Interviewer: The target is a lytic transglycosylase from Planctomycetaceae: MKLIYGSRWFRAKHRMTEVWDEEHAMRAHLEKRPYAVLIEDGYVLRCFLEIDRDYVGVGFLDEHKREFLSYQFQEVEAGRLFLTMANYRKFEGEGDHTIEGTTYYFRMDGGLTIETEDFSTAVVSTKKTQVNVDGNWEGYPEFGNYNSITRVNR

The starting minibinder is: EEDLFDRLKRILRRYNRYYYRNDEEFEEGYFLLRKLITRALLDDDFENSPFFKSFLGLFSRFERRR

This is the structural model for those sequences.
């Protein structure tokens, strides 16, 4: 897999706002300054990360460069992230036509709110339940090692 | 530090209708909203806050444009 570093991922254009070399990105990581990571697998974009101190976001891209899944992590204590949100999107066709979005809002005590929106009707449904959140915990990534937080299946 | 809900309220006011004017403002507002909601979800009272639905609504509007 290939890593490309930069200042920010610009979703509208599917590219980094500014591409950085590895040394620049490592300094940003160590100094707790914002940076982004694009991960490629062969010729296909797999995912991108947005890292800003205690926040880590991950966006997963399909074959049409559409963000079908995203994660948002919050650092709860030094070196430990908790997955607070997972957002799924359904698309129609091969373009940027979203027909449904589902967001999971996780609490550390196991509380879960699930919000689903049908984009054609703008109807929103909400469900609250309890789940095991042991799998929501992750270590804060070392620079260049993002494998654990970029797992699609959790 | 500044109260988390006061920060979220400012985001709601700032990025309401004005936010949809261009892609750079969208990206900036969307990023800030994700960071703040992510942190707010650690607060035990966030889901019971009178602002909870407003923030989810604003997030949904960002998601629709995305």
């Amino acid at each position: 897999m290939k890593l490309i570093y930069g200042s920010r991922w610009f979703r509208a254009k599917h590219r980094m706002t500014e591409v950085w070399d590895e040394e620049h990105a490592m300094r940003a990581h160590l100094e707790k300054r914002p940076y982004a990571v694009l991960i490629e697998d062969g010729y296909v974009l797999r995912c991108f990360l947005e890292i800003d101190r205690d926040y880590v976001g991950v966006g997963f891209l399909d074959e049409h460069k559409r963000e079908f899944l995203s994660y948002q992590f919050q650092e709860v204590e030094a070196g430990r992230l908790f997955l607070t949100m997972a957002n799924y999107r359904k698309f129609e066709g091969e373009g940027d036509h979203t027909i449904e979005g589902t967001t999971y809002y996780f609490r550390m005590d196991g509380g879960l709110t699930i919000e689903t929106e049908d984009f054609s009707t703008a109807v929103v449904s909400t469900k609250k339940t309890q789940v095991n959140v042991d799998g929501n915990w992750e270590g804060y990534p070392e620079f260049g090692n993002y494998n654990s937080i970029t797992r699609v299946n959790r | 530090e500044e109260d988390l809900f006061d920060r979220l309220k400012r985001i709601l006011r700032r990025y309401n209708r004005y936010y949809y004017r261009n892609d750079e403002e969208f990206e900036e507002g969307y990023f800030l909203l994700r960071k703040l909601i992510t942190r707010a979800l650690l607060d035990d009272d966030f889901e019971n806050s009178p602002f909870f639905k407003s923030f989810l609504g604003l997030f949904s509007r960002f998601e629709r444009r995305r």

Designer: All structures and binding outcomes here are predictions, with no measurements behind them.

Interviewer: I can only budget for mutants that improve binding. Does R34D/L56F qualify?

Designer: Binder R34 sits near target R11, pairs with E50 and contacts Y55 and Q72; binder L56 touches target Y105. The mutant doesn't qualify: predicted binding drops, with no reliable pose. Aspartate may repel E50, though neither mutation is isolated.

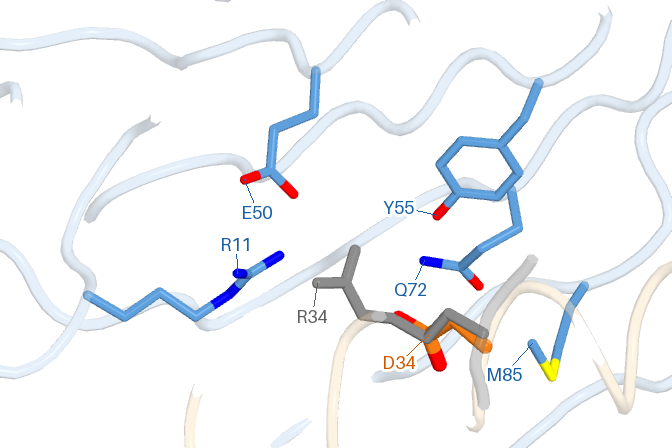
R34D near target R11, E50 and Y55, with the old side chain gray, the new orange and target residues blue. In every panel, a dashed line is a polar contact in that particular model; the description keeps to bonds found in a majority of the models.

Interviewer: Classify binding after D43S/F46Y as increased, decreased or unchanged.

Designer: Binder loop residue D43 grazes target R107, while F46 has no stable contact. Predicted binding is decreased. Both new residues touch R107, but binder D44 loses its salt bridge there, possibly a poor trade.

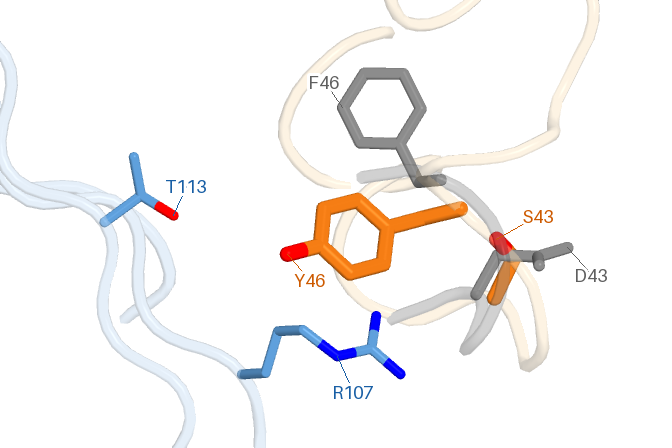
D43S/F46Y beside target R107 and T113.

Interviewer: How does binding shift, if at all, with L41R?

Designer: L41, on binder helix 2, rests against target T84, M85 and Y105. Predicted binding shifts sharply downward, and placement becomes uncertain. This largely nonpolar patch probably resists burying a charge.

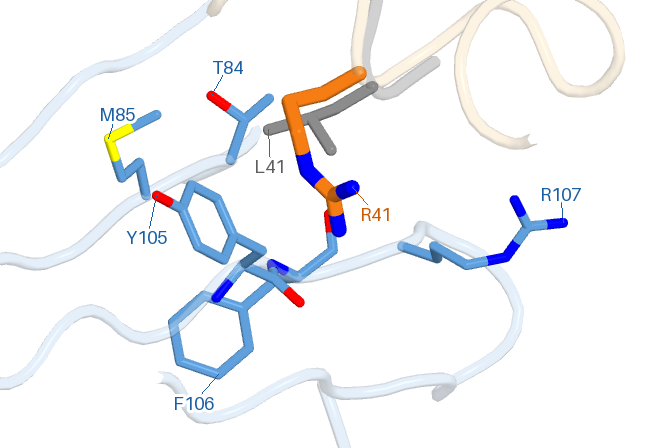
L41R beside target T84, M85 and Y105.

Interviewer: After A40N, does the binder hold on more or less avidly?

Designer: Binder A40 makes no lasting target contact. Much less avidly, predictions suggest, with no dependable pose. Contacts don't explain it; asparagine may destabilize helix 2.

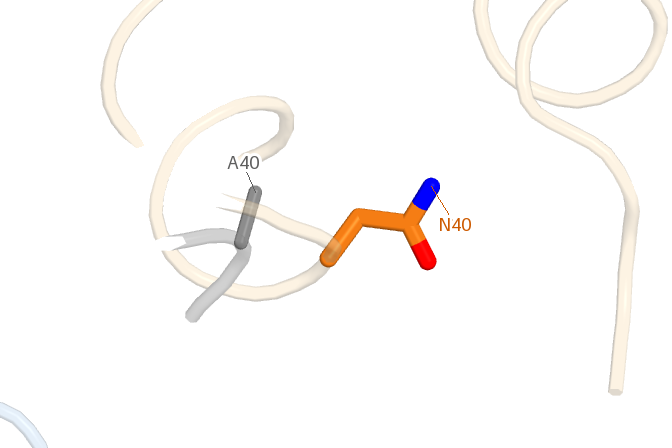
A40N on the binder.

Interviewer: Does E63L reduce binding?

Designer: E63, on binder helix 4, forms a salt bridge with target R89. No, predicted binding increases, making this the current lead. Leucine has no stable contact, but the pose shifts: binder K9 and L12 reach target Y105, and K9 pairs with target E115. The benefit may come indirectly from engaging helix 1.

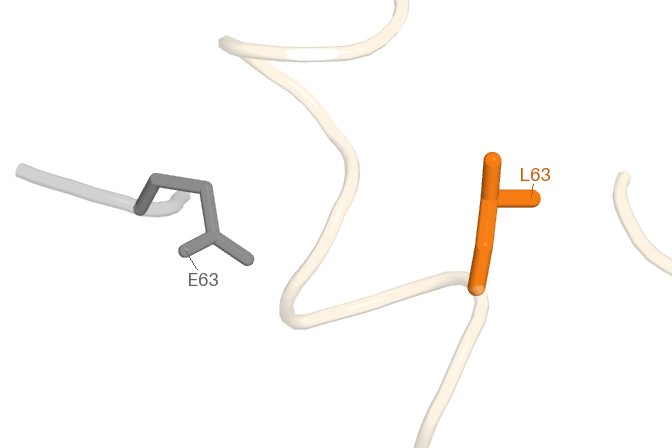
E63L, with the earlier binder overlaid on the mutant's pose.

Interviewer: I need something at least as good as the current lead. Does Y15Q/T38R clear that bar?

Designer: Binder Y15 brushes target R89, and binder T38 contacts target Q74 and T84. No, it is predicted to fall far short, without a convincing pose. Arginine may overcrowd threonine's site, though Y15Q could contribute.

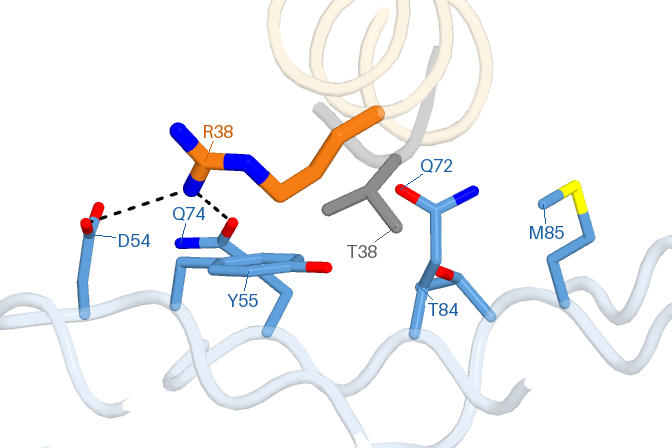
T38R near target Y55, Q74 and T84.

Interviewer: Does R13T/N16Q earn a place in my improvements-only budget?

Designer: On binder helix 1, R13 pairs with target E115 and E117, while N16 hydrogen-bonds to target R89 and T103. It doesn't; computed binding plunges and no trustworthy pose emerges. Threonine lacks the charge, and glutamine's extra length may misalign the hydrogen bonds.

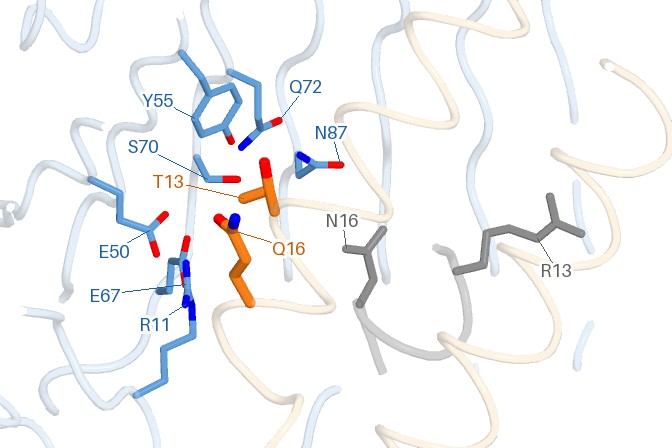
R13T/N16Q overlaid on the earlier pose, with target R11, E67 and N87.

Interviewer: How would you classify the effect of I37V/R39P?

Designer: Binder I37 touches target M85 and Y105, and binder R39 pairs with target D54. Predicted binding is greatly decreased, leaving the pose unresolved. Proline probably disrupts helix 2, and valine may pack less fully.

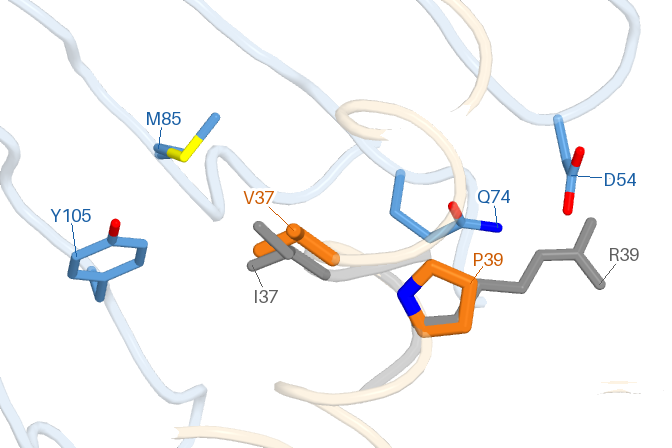
I37V/R39P with target D54, M85 and Y105.

Interviewer: Could you tell me which way R34L/E47Y moves binding, if either?

Designer: Binder R34 contacts target E50 and Q72, close to the positive R11; binder E47 now has no regular partner. Predicted binding moves upward, so both mutations join E63L in the current lead. L34 lies against target Y55 and Q72, binder Y47 stays unengaged, and binder F5 and L8 reach target Y105. Leucine may relieve repulsion from R11 without repelling E50, although credit can't be separated.

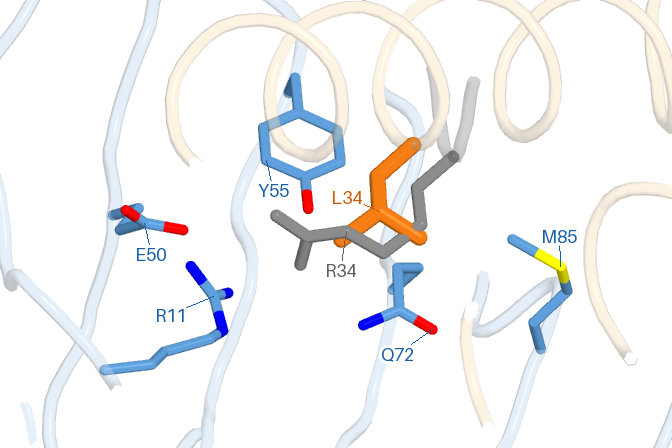
R34L among target R11, E50, Y55 and Q72.

Interviewer: Is binding more or less avid with Y20E/N22S?

Designer: Binder Y20 touches target D96, and binder N22 touches target A12 and K13. Less avid, as modelled. E20 stays against D96, perhaps suffering charge repulsion, while S22 only skims target F10 and A12.

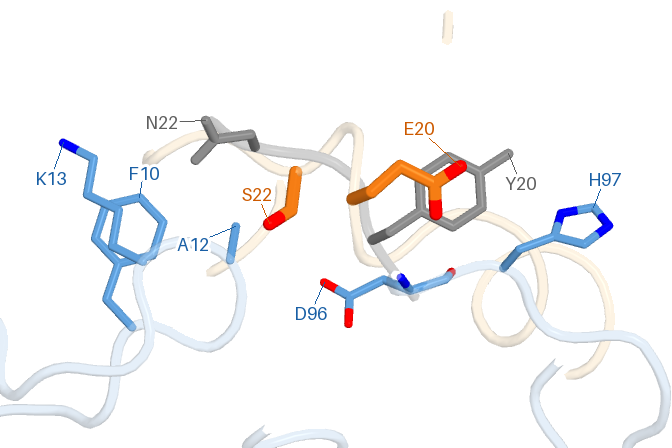
Y20E/N22S near target A12, K13 and D96.

Interviewer: Does L56F alone reduce binding?

Designer: Binder L56 has no persistent target contact in the current lead. Yes, predicted binding falls. Phenylalanine finds no partner either, yet binder F5, L8 and R13 lose some packing. Its bulk may nudge helix 1.

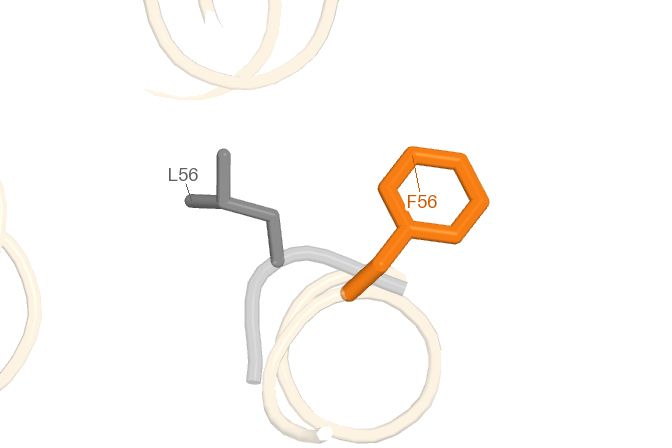
L56F on binder helix 4.

Interviewer: Does K9I/T38G at least match the current lead?

Designer: Binder K9 contacts target Y105 and E115; binder T38 nestles among target Y55, Q72, F73, Q74 and T84. No, predicted binding falls far short. I9 keeps the packing but loses the E115 salt bridge, and G38 hardly reaches the target. Either loss could matter, and glycine may loosen the helix.

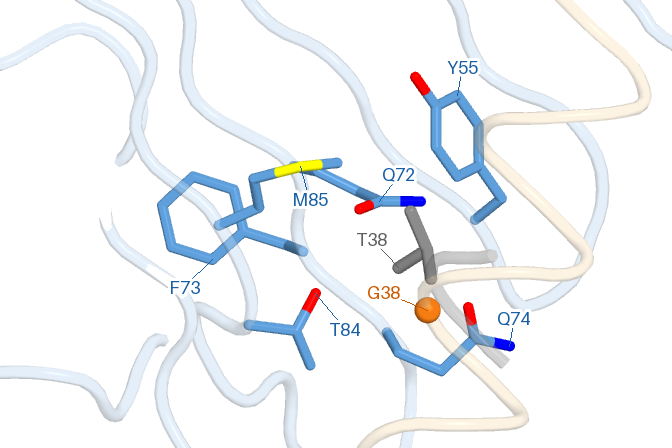
T38G among target Y55, Q74 and T84.

Interviewer: If I pay only for improvements, does T38S/R39K qualify?

Designer: Binder T38 occupies that same site, and R39 contacts target Q74. It qualifies; predicted binding rises, and the current lead takes both mutations. S38 touches target Y55 and hydrogen-bonds to T84, while K39 grazes Q74. Binder D44 also regains its salt bridge with target R107. A small hydroxyl side chain seems to suit position 38, though serine isn't tested alone.

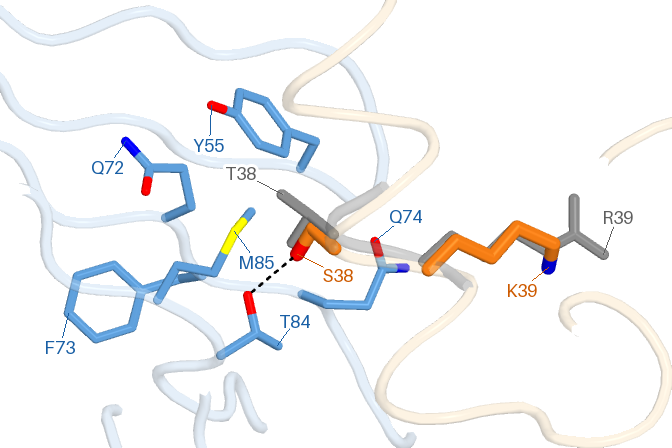
T38S/R39K beside target Y55, Q74 and T84.

Interviewer: Is binding increased, decreased or unchanged with L56F/F59N?

Designer: Neither binder residue consistently touches the target. Decreased, by prediction. Their replacements stay unengaged, while binder F5 and L8 lose contacts, as with L56F alone. Disturbed internal packing is plausible.

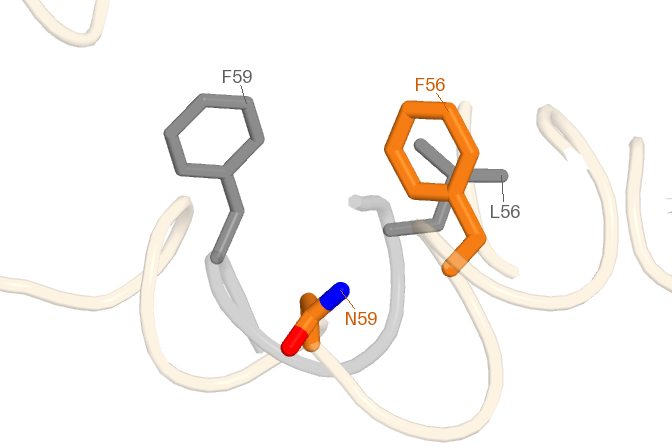
L56F/F59N on binder helix 4.

Interviewer: What shift, if any, comes with E27Q?

Designer: Binder E27 grips a target loop, touching F10, pairing with R11 and hydrogen-bonding to the R11 and A12 backbone. Expected binding shifts steeply downward. Glutamine bonds to the backbone of target W9 and R11 but cannot form the salt bridge, and helix 1 loses contacts. Given their similar shapes, charge probably matters.

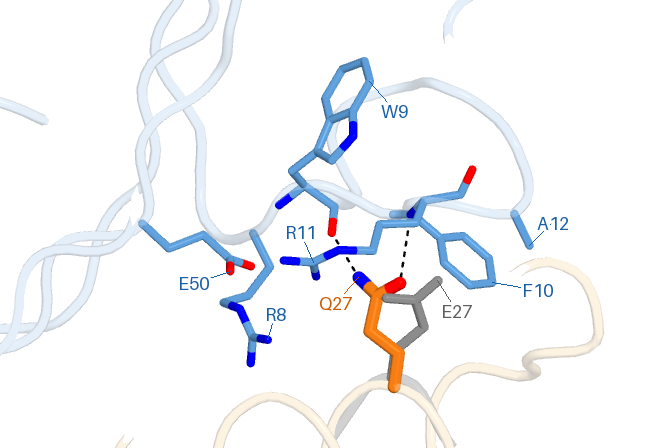
E27Q beside target W9, F10, R11 and A12.

Interviewer: Does the F31Q/L56F mutant bind more or less avidly?

Designer: Binder F31 lies against target R8, E50 and Y55, while binder L56 has no partner. Far less avidly, the predictions suggest. Q31 only brushes R8 and E50, and F56 adds no contact. Losing the broad aromatic face probably compounds the cost of L56F.

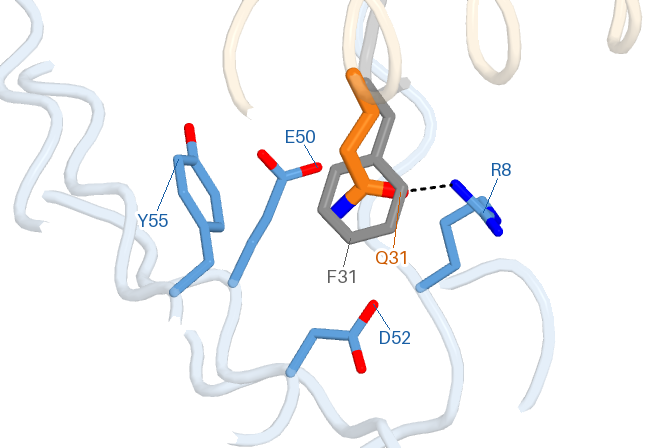
F31Q near target R8, E50 and Y55.

Interviewer: Does I37Y/F59N reduce binding?

Designer: Binder I37 touches target M85; binder F59 lacks a stable contact. Yes, the predicted reduction is large. Y37 reaches both M85 and target Y105, but binder L8 loses Y105. Tyrosine may crowd out helix 1, though F59N could also be responsible.

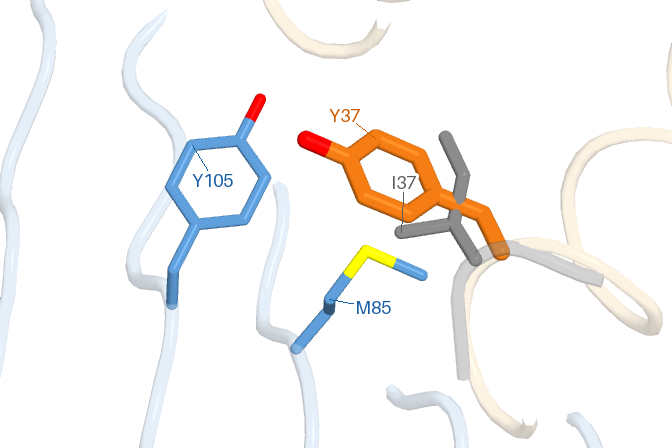
I37Y beside target M85 and Y105.

Interviewer: Does E28D/L41E clear the bar set by the current lead?

Designer: Binder E28 pairs with target R8, and binder L41 covers target T84, M85 and Y105. No, predicted binding falls far below it. D28 keeps its salt bridge, but E41 loses M85, and binder F5 and L8 leave Y105. As with L41R, charge on this patch is the likelier culprit.

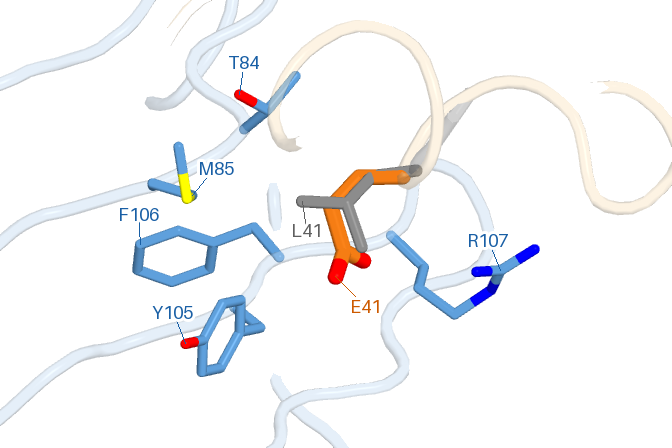
L41E beside target T84, M85 and Y105.

Interviewer: Which design is best overall?

Designer: The one carrying R34L/T38S/R39K/E47Y/E63L, with a confidently modelled interface and far better predicted binding than the start: EEDLFDRLKRILRRYNRYYYRNDEEFEEGYFLLLKLISKALLDDDFYNSPFFKSFLGLFSRFLRRR

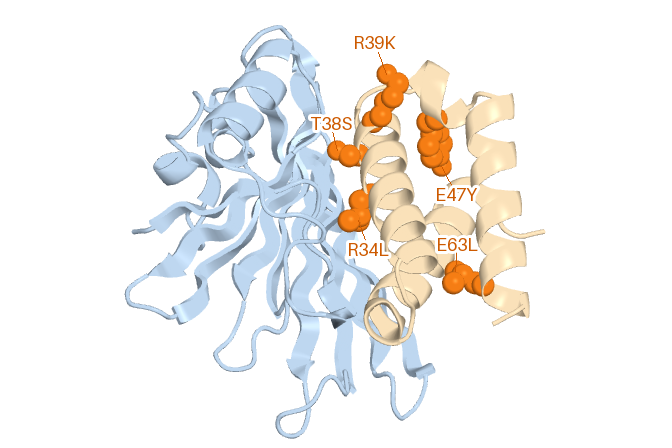
The final complex, with target pale blue, binder pale orange and mutated side chains as orange spheres.

Interviewer: What does this target want from a binder?

Designer: The predictions favor an interface carried by helices 1 and 2. On binder helix 2, that means a negative residue at 27 for target R11, an aromatic at 31 against target Y55, and aliphatic residues at 37 and 41 over target M85. Paired mutations also suggest leucine at 34 and a small hydroxyl at 38.

On binder helix 1, the favored design has hydrophobic F5, L8 and L12 around target Y105, positive K9 and R13 facing the target's E115 and E117 patch, and N16 hydrogen-bonding to target R89 and T103. Binder D44 adds a salt bridge to target R107.

The predictions disfavor charge at binder position 41, asparagine at 40 and phenylalanine at 56, even though the last two lack steady target contacts. Less certainly, they argue against extra bulk at 37 or 38, and against proline or glycine within helix 2.